# Antibody variants against a Campylobacter coli glycosyltransferase

The target was a glycosyltransferase family 2 protein from Campylobacter coli, possibly a single domain of it.

Target sequence: MEIKYDVSIIVPVYNRENLIKPCIDSINAQTLDKSRWEVIFVDDASTDGSVEVIEKLINENINYRIIKREIPSGNASAPRNEGIKASLGKYVFFFGLR

Starting Fv, numbered sequentially along each chain: VH: QVQLQESGPGLVKPSETLSLTCTVSGGSMNGVRLYWGWIRQPPGKGLEWIGSIDYSGSTYYNPSLKSRVTISVDTSKNQFSLKMNSMTAADTAVYYCARELTNIYFYDGSVILGNNDYWGQGTLVTVSS VL: QSALTQPPSVSGAPGQRVAISCTGSSASISKYSKVHWYQQLPRTAPKLLIYGSKNRKSGVPDRFSGSQSGTSASLVITGLQPEDEADYFCQSFDRSLRRIVFGTGTKVTVL

Structure prediction before any mutation:
């Protein structure tokens, strides 16, 4: 597994479309060098506009990505585990939107 | 600003192999969301996706072409390449390289390949007997 | 069979509205397989206009807009300008065939 970043910020998401932009703004405000960190939104089958808002806001910001599920996991730790599995950071942090 | 430029021969004989290289400048190829694609367009006709590769070497090919296509990447040179065997007159086209932004990843590891946000200028490849 | 279907041509006078349809299937256009739109001026490479069915790329005038309903998408140009005369292609990802597919293309003519 290749480490590309100092930090991976994992953001589990379920039906929080109005909190996505504030979340991204908060993360961007805390770091100076975007090449050192990544953000992974892990969507547990949201039914509101959460995914569409994320896609629009991260389009040109290649350090952000989305991992989706089409059917809810039924498992509160599944989004966190998938975020860890996908992460390329030396250190992993969680930033919940639930 | 990312720029892409195709290079390679403009003329290929029937049954021979096309070899093209795309050089990427103004940015790194090392993004997880970044896929590197080849698309062709016969003169006066539509666009056909050939295949894509990510920086780690994972490849995705158009099933109709996969038996004769190989795409490779060399991130140390900021380049990716296309080889297409057994060229025929039907393969005469403008060949484009492009950067693709992958939009959607799924828990099962599947992916939906995304949009082509930067394109090379294109290079005409003629297959003549 | 894998192509997305577009009308071959549409036309309008300067200032008018034109719409270009892009028709696929449940495999090629869906909630997750969104539609992207490209403008191709004569003898140039395609240029991304719209991504994710409705989002304009940076620098694209707001007279270009996109939408999606079911297995179809639409590109609308309002306030048509002479420089909008070009070929327009839609594109999506067919999940069943696991391939990028392009539309058949539409020539926009400004009268």
């Amino acid at each position: 597994m290749e480490i590309k970043y100092d930090v991976s910020i994992i953001v589990p998401v379920y039906n929080r479309e109005n909190l996505i932009k504030p979340c991204i703004d908060s993360i961007n405000a805390q770091t100076l060098d975007k090449s050192r960190w990544e953000v992974i939104f892990v969507d547990d089958a949201s039914t509101d506009g959460s995914v569409e808002v994320i896609e629009k806001l991260i389009n040109e910001n290649i350090n952000y990505r989305i991992i989706k599920r089409e059917i809810p996991s039924g498992n509160a730790s599944a989004p966190r585990n998938e975020g860890i599995k996908a992460s390329l950071g030396k250190y992993v942090f969680f930033f919940g939107l639930r | 600003q990312v720029q892409l430029q195709e290079s390679g021969p403009g003329l290929v004989k029937p049954s021979e192999t096309l070899s093209l290289t795309c050089t990427v400048s103004g940015g790194s190829m090392n993004g997880v969301r970044l896929y590197w694609g080849w698309i062709r367009q016969p003169p006066g006709k539509g666009l056909e996706w050939i295949g894509s590769i990510d920086y780690s070497g994972s490849t995705y090919y158009n099933p109709s072409l996969k038996s004769r296509v190989t795409i490779s990447v060399d991130t140390s040179k900021n380049q990716f390449s296309l080889k297409m065997n057994s060229m025929t007159a039907a393969d005469t086209a403008v060949y484009y390289c492009a950067r693709e932004l992958t939009n959607i990843y799924f828990y099962d590891g599947s992916v939906i390949l995304g949009n082509n946000d930067y394109w090379g200028q294109g290079t005409l490849v003629t297959v003549s007997s | 069979q894998s192509a997305l279907t577009q009308p071959p041509s549409v036309s309008g006078a300067p200032g008018q509205r034109v719409a270009i349809s892009c028709t696929g299937s449940s495999a090629s256009i869906s909630k997750y397989s969104k539609v992207h739109w490209y403008q191709q001026l004569p003898r140039t490479a395609p240029k991304l206009l719209i991504y994710g069915s409705k989002n304009r790329k940076s620098g694209v005038p707001d007279r270009f807009s996109g939408s999606q309903s079911g297995t179809s998408a639409s590109l609308v140009i309002t306030g048509l300008q002479p420089e909008d005369e070009a070929d327009y292609f839609c594109q999506s990802f067919d999940r069943s065939l696991r391939r990028i597919v392009f539309g058949t293309g539409t020539k926009v003519t400004v009268l």

All structures and binding effects described here were computed, not measured.

## 1. CDR-H3 and CDR-L1

After heavy-chain Leu101→Ile + Ile104→Phe + light-chain Tyr32→Gly, predicted affinity fell far below that of the reference (the best design so far, here the starting Fv). The original residues had rested against target Asn59, Lys68 and Glu70. The variant could not be placed reliably, so its contacts offered no explanation.

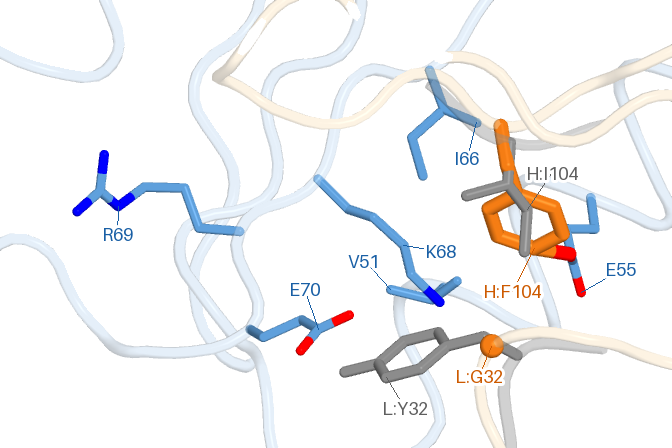
Heavy-chain Ile104→Phe + light-chain Tyr32→Gly near target Glu55, Lys68 and Glu70, with old side chains gray, new ones orange and target residues blue. These views use one predicted model apiece and draw its polar contacts as dashes; the text counts only contacts that most of the models share.

## 2. CDR-L1

For light-chain Tyr32→Glu, predicted binding held about level. A salt bridge to target Lys68 replaced ring packing against Lys68 and Glu70, apparently an even trade. The reference kept tyrosine.

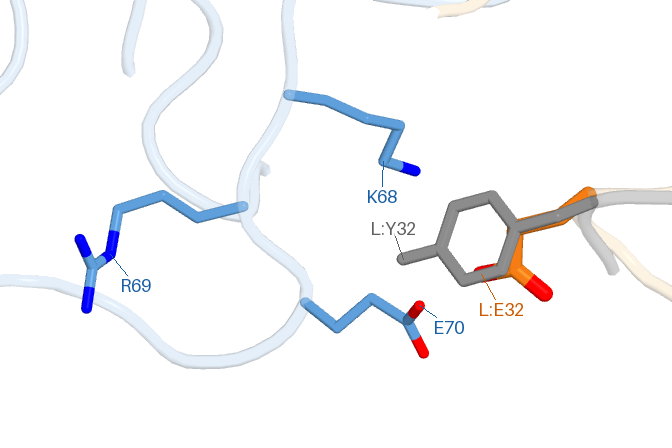
Light-chain Tyr32→Glu beside target Lys68, Arg69 and Glu70.

## 3. CDR-H2, CDR-H3 and CDR-L2

The heavy-chain Tyr55→Arg + Phe106→Tyr + light-chain Asn55→Ser variant was a worse predicted binder than the reference. Heavy-chain Arg55 traded packing on target Lys4 for a salt bridge to Glu2, while Tyr106 still lay against target Lys68 and Glu70. The shorter light-chain Ser55 lost target Lys56. Light-chain Lys31 gained a salt bridge to target Glu52, but light-chain Lys34 lost its own to Glu55. The new charge pairs apparently did not cover the losses.

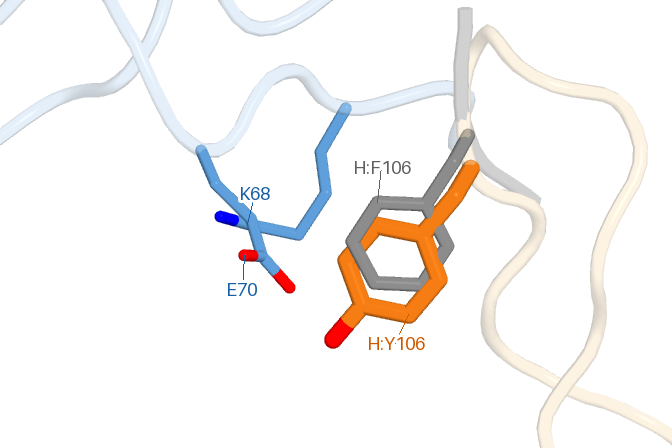
Heavy-chain Phe106→Tyr beside target Lys68 and Glu70.

## 4. CDR-H3

After heavy-chain Tyr107→Pro, the binder showed a predicted gain in affinity and became the reference. Tyrosine had touched target Val42, Ile67, Lys68, Arg69 and Glu82, with a backbone hydrogen bond to Lys68. Proline, which has no amide hydrogen, gave up that bond and retained only Ile67, Arg69 and Glu82. The contacts did not explain the gain, though proline may have stiffened the loop in a suitable shape.

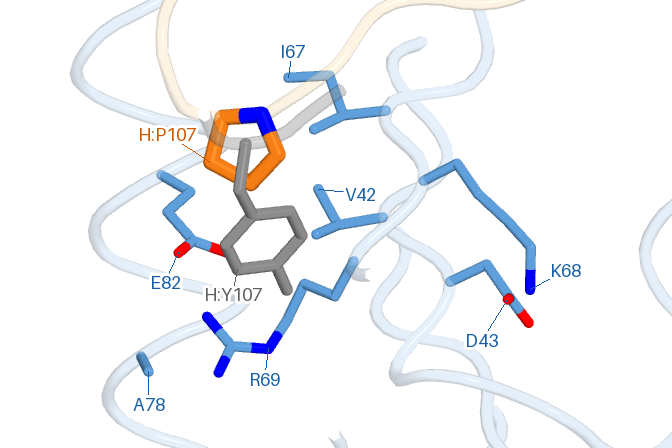
Heavy-chain Tyr107→Pro near target Ile67, Lys68, Arg69 and Glu82.

## 5. CDR-H2 and CDR-H3

For heavy-chain Tyr55→Val + Asn103→Arg + Phe106→Val, predicted binding worsened sharply. In the reference, Tyr55 had grazed target Glu2 and Leu88, Asn103 had a backbone hydrogen bond to target Ile66, and Phe106 had covered target Glu70. No dependable complex emerged, leaving the cause open.

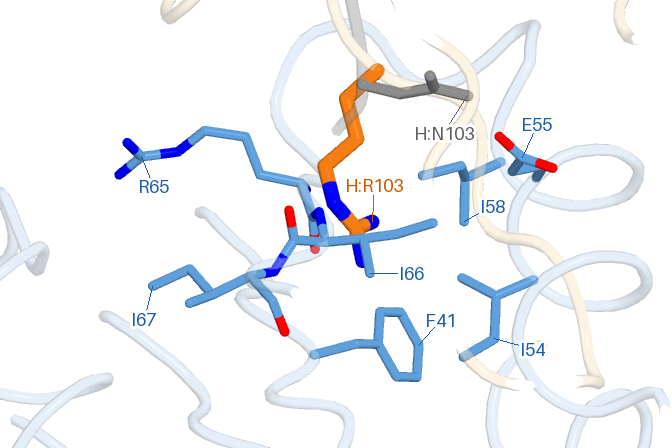
Heavy-chain Asn103→Arg near target Glu55, Ile58 and Ile66, with the variant laid onto the earlier design's pose.

## 6. CDR-H3

The heavy-chain Tyr105→Arg variant was modelled as a worse binder than the reference. Backbone hydrogen bonds to the target strand at Ile66 and Lys68 survived, but ring packing on Arg65 and Ile67 disappeared, and the new positive charge sat near target Arg65. Lost packing probably mattered, perhaps compounded by repulsion.

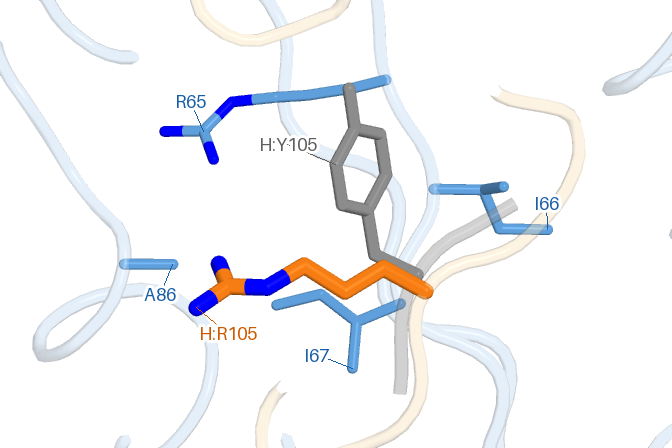
Heavy-chain Tyr105→Arg beside target Arg65, Ile66 and Ile67.

## 7. CDR-H1 and CDR-H3

After heavy-chain Gly31→Tyr + Asn103→Thr + Ile104→Tyr, computed affinity rose, and all three were carried forward. Tyr31 packed against target Ile62, which glycine had only brushed. Where isoleucine had touched only target Glu55, Tyr104 spanned helix residues Val51 and Glu55 and strand residues Ile66 and Lys68, and hydrogen-bonded to Glu55. A ring with a hydroxyl plausibly suited this partly nonpolar, partly charged site. Thr103 lost the backbone bond to target Ile66, while heavy-chain Tyr55 gained a hydrogen bond to target Glu2. The individual contributions were not separated.

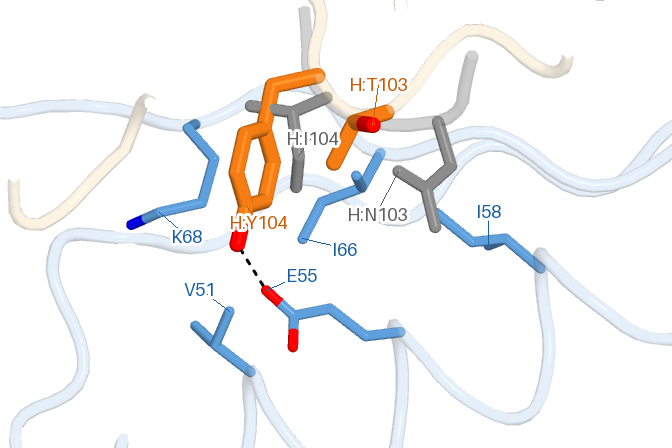
Heavy-chain Ile104→Tyr + Asn103→Thr among target Val51, Glu55, Ile58, Ile66 and Lys68.

## 8. CDR-H3, CDR-L1 and CDR-L3

For heavy-chain Tyr105→Arg + light-chain Tyr32→Asp + Ile100→Val, predicted binding worsened. Heavy-chain Arg105 again kept the backbone bonds without packing on target Arg65 and Ile67. Light-chain Asp32 formed a salt bridge to target Lys68 but approached the like-charged Glu70. Light-chain position 100 had no lasting contact in either form. Arg105 was a likely contributor, having been unfavorable alone.

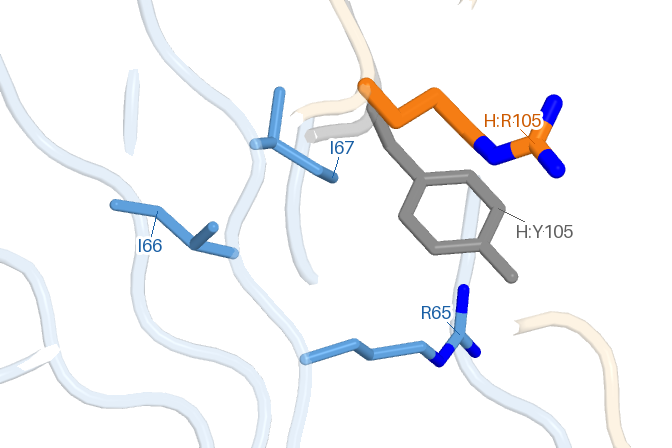
Heavy-chain Tyr105→Arg near target Arg65, Ile66 and Ile67.

## 9. CDR-H3

The heavy-chain Tyr104→Ile + Tyr105→Glu + Pro107→Tyr variant was a far worse predicted binder than the reference. Ile104 reached only target Lys68. Glu105 formed a salt bridge to target Arg65 and kept the backbone bonds and Ile67 contact. Tyr107 regained its backbone bond to target Lys68 but lost Ile67 and Arg69. Complementary charge at 105 thus failed to offset the two reversions, although its own effect remained unknown.

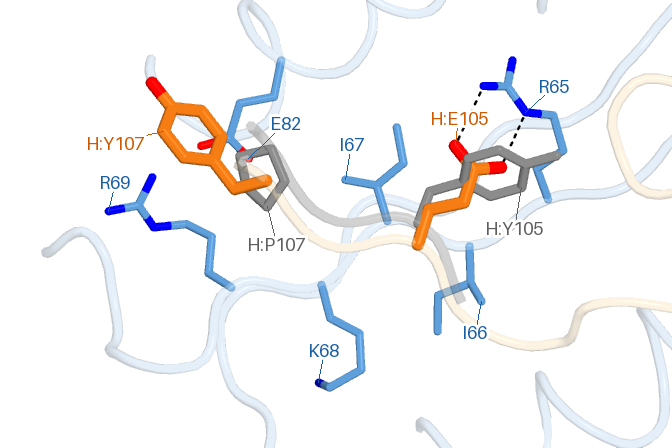
Heavy-chain Tyr105→Glu + Pro107→Tyr along target Arg65, Ile67, Lys68, Arg69 and Glu82.

## 10. CDR-H1, CDR-H3 and CDR-L2

After heavy-chain Val32→Gln + Tyr104→Ile + light-chain Gly52→Lys, the binder showed a large predicted loss in affinity. Heavy-chain Gln32 left target Lys4 and Leu88 for Arg65. Heavy-chain Ile104 lost target Val51, Ile66 and the hydrogen bond to Glu55. Light-chain Lys52 leaned on target Glu55 without forming a salt bridge. Reduced nonpolar packing at both heavy-chain sites was a plausible cause.

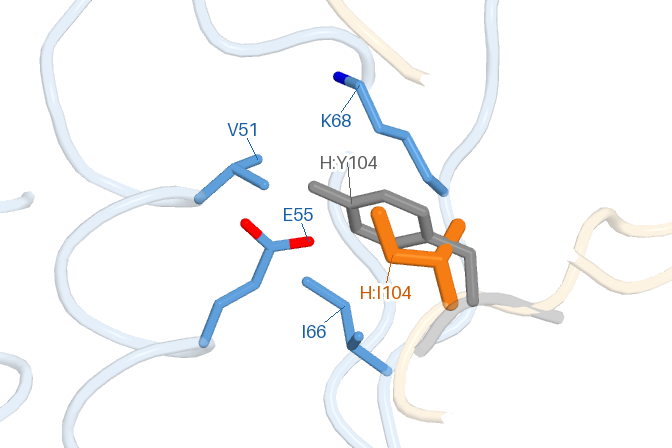
Heavy-chain Tyr104→Ile among target Val51, Glu55, Ile66 and Lys68.

## 11. CDR-H1 and CDR-H3

For heavy-chain Tyr31→His + Thr103→Asn + Phe106→Gly, modelled binding worsened greatly. His31 stayed on target Ile62 and added a hydrogen bond to Tyr5, while position 103 remained marginal. Gly106 had no ring to lay against target Lys68 and Glu70, and neighboring Pro107 lost target Ile67. Removing the ring may have loosened this end of the loop.

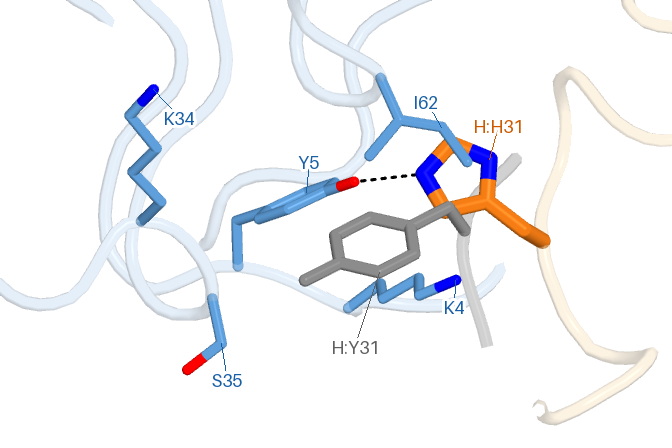
Heavy-chain Tyr31→His near target Lys4, Tyr5 and Ile62.

## 12. CDR-H1, CDR-L1 and light-chain framework

The heavy-chain Tyr31→His + light-chain Tyr32→Phe + Tyr51→Phe variant was predicted to bind worse than the reference. The phenylalanines preserved the packing, light-chain 32 on target Lys68 and Glu70 and light-chain 51 on Asn59. Heavy-chain His31 still touched target Ile62 and hydrogen-bonded to its backbone and to Tyr5. As in variant 11, however, heavy-chain Val32 lost target Lys4 and heavy-chain Tyr55 lost its bond to Glu2, suggesting that histidine unsettled nearby contacts.

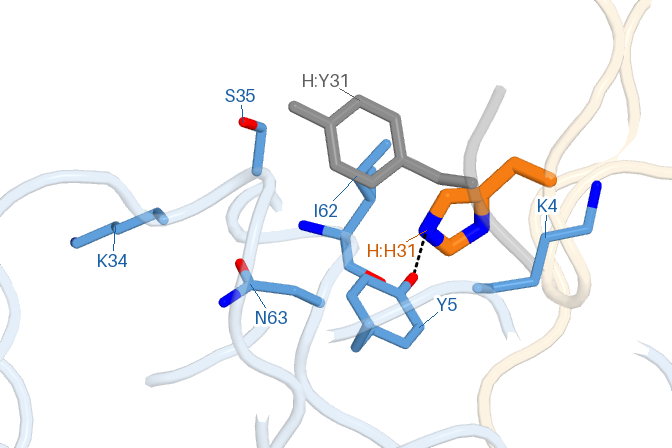
Heavy-chain Tyr31→His beside target Tyr5, Ile62 and Asn63.

## 13. CDR-H1 and CDR-H3

After heavy-chain Tyr31→Gly + Tyr104→Ile + Pro107→Tyr, predicted affinity dropped steeply. Gly31 lost target Ile62, Ile104 lost target Val51, Ile66 and the Glu55 hydrogen bond, and Tyr107 exchanged packing on target Ile67 and Arg69 for the Lys68 backbone bond. Only Thr103 remained of the accepted mutations, so the reverted residues together probably accounted for much of the earlier progress.

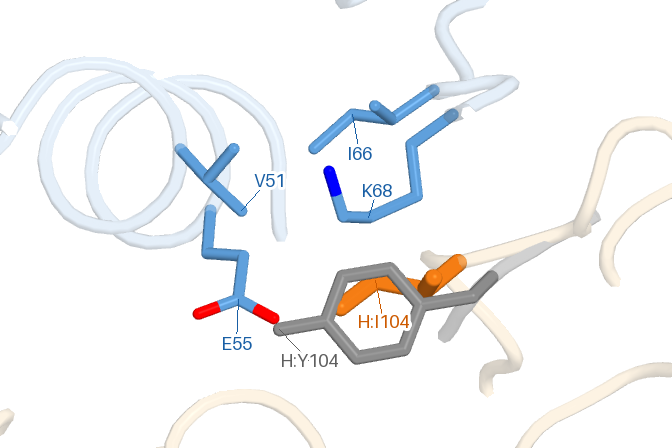
Heavy-chain Tyr104→Ile near target Val51, Glu55, Ile66 and Lys68.

## 14. CDR-H1 and light-chain framework

For heavy-chain Asn30→Trp + Arg33→Trp + light-chain Tyr51→Asn, predicted binding worsened severely, and no trustworthy pose was found. Heavy-chain Asn30 had hydrogen-bonded to target Lys4, and light-chain Tyr51 had rested on target Asn59. Heavy-chain Arg33 had bonded to the backbone of target Ile58, Asn61 and Tyr64. Tryptophan could hardly reproduce that network, but the mutations were not tested separately.

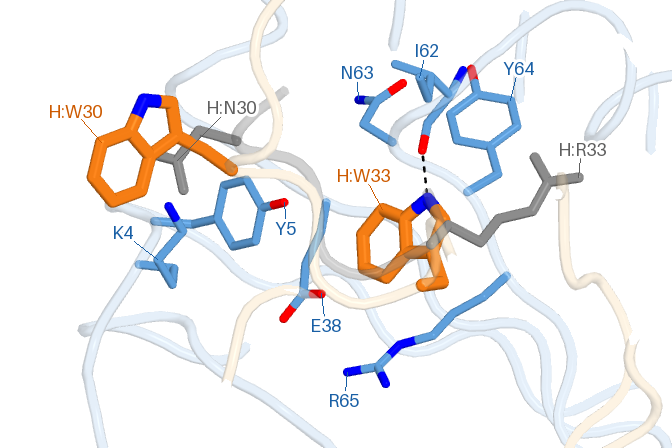
Heavy-chain Arg33→Trp + Asn30→Trp near target Lys4, Ile62, Tyr64 and Arg65.

## 15. CDR-H3

The heavy-chain Leu101→Tyr variant was a much worse predicted binder than the reference. Leucine had only skimmed target Asn59, whereas tyrosine hydrogen-bonded to the backbone of Asn59, Glu60 and Asn61 and packed on Asn59, Glu60 and Ile62. Meanwhile heavy-chain Leu34, Tyr105 and Phe106 lost target Ile62, Ile67 and Lys68, respectively. Despite gains at heavy-chain Arg33 and Thr103, the larger ring seemed to displace more valuable packing.

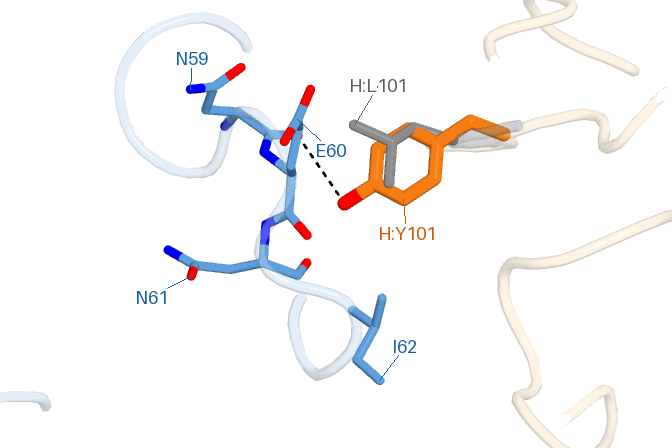
Heavy-chain Leu101→Tyr beside target Asn59, Glu60, Asn61 and Ile62.

## 16. CDR-H1, CDR-H3 and CDR-L1

After heavy-chain Val32→Pro + Glu100→Gln + light-chain Lys34→Arg, the binder showed a predicted gain in affinity and became the reference. Heavy-chain Pro32 kept target Lys4 and Leu88 and added Arg65, while light-chain Arg34 maintained the salt bridge to target Glu55. Heavy-chain position 100 had no stable contact before or after, and heavy-chain Tyr55 lost its bond to target Glu2. Broader packing or a stiffer CDR-H1 may have helped, but no mutation could be singled out.

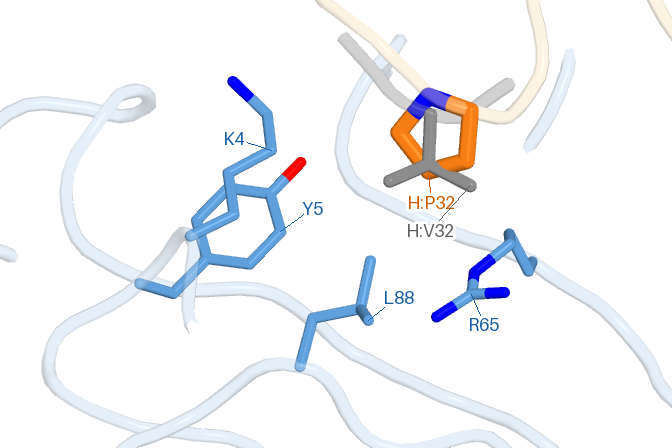
Heavy-chain Val32→Pro among target Lys4, Arg65 and Leu88.

## 17. CDR-H1, CDR-H3 and CDR-L2

For heavy-chain Asn30→Thr + Thr103→Pro + light-chain Asn55→Arg, predicted binding worsened. Heavy-chain Thr30 kept the backbone bond to target Lys4 and added another hydrogen bond, and Pro103 remained peripheral. Light-chain Arg55 still touched target Lys56 and gained a salt bridge and hydrogen bond to Glu52. However, heavy-chain Tyr104 lost target Val51 and heavy-chain Asn115 lost its bond to Asn59, possibly because CDR-H3 shifted.

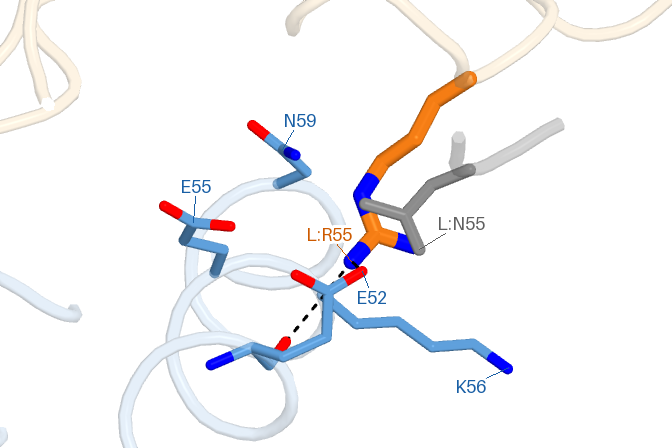
Light-chain Asn55→Arg near target Glu52, Glu55, Lys56 and Asn59.

## Final design and target preferences

Variant 16 was best overall, with a confidently modelled interface and far better predicted binding than the starting Fv. It carried heavy-chain Gly31→Tyr + Val32→Pro + Glu100→Gln + Asn103→Thr + Ile104→Tyr + Tyr107→Pro + light-chain Lys34→Arg.

Final sequence: VH: QVQLQESGPGLVKPSETLSLTCTVSGGSMNYPRLYWGWIRQPPGKGLEWIGSIDYSGSTYYNPSLKSRVTISVDTSKNQFSLKMNSMTAADTAVYYCARQLTTYYFPDGSVILGNNDYWGQGTLVTVSS VL: QSALTQPPSVSGAPGQRVAISCTGSSASISKYSRVHWYQQLPRTAPKLLIYGSKNRKSGVPDRFSGSQSGTSASLVITGLQPEDEADYFCQSFDRSLRRIVFGTGTKVTVL

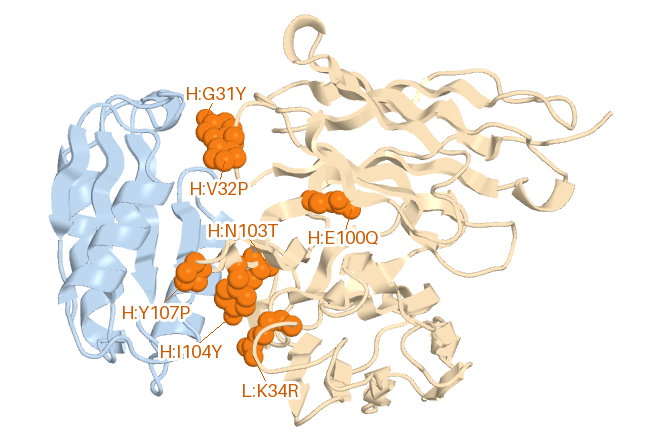
The final complex, with the target pale blue, the binder pale orange and side chains that differ from the start as orange spheres.

The predictions favored CDR-H3 paired by its backbone with target Ile66 and Lys68, with heavy-chain aromatics around that pairing: Tyr104 between Val51, Glu55 and Ile66, Tyr105 over Arg65 and Ile67, and Phe106 on Lys68 and Glu70. Proline was preferred to tyrosine at heavy-chain 107, the only gain isolated to one mutation.

In heavy-chain CDR-H1, the favored combination was Tyr31 on target Ile62, compact Pro32 against target Lys4, Arg65 and Leu88, and Arg33 bonding to the target backbone. Light-chain Arg34, Lys54 and Arg95 supplied positive charge for target Glu55, Glu52 and Glu70, respectively, while light-chain 32 tolerated either tyrosine or glutamate.

The clearest things to avoid, according to the predictions, were tyrosine at heavy-chain 101 and arginine at 105. Variants that shrank heavy-chain 104 or 106 or placed histidine at 31 also fared poorly, though always alongside other mutations. Added salt bridges and hydrogen bonds did not improve predicted binding when established packing was lost with them.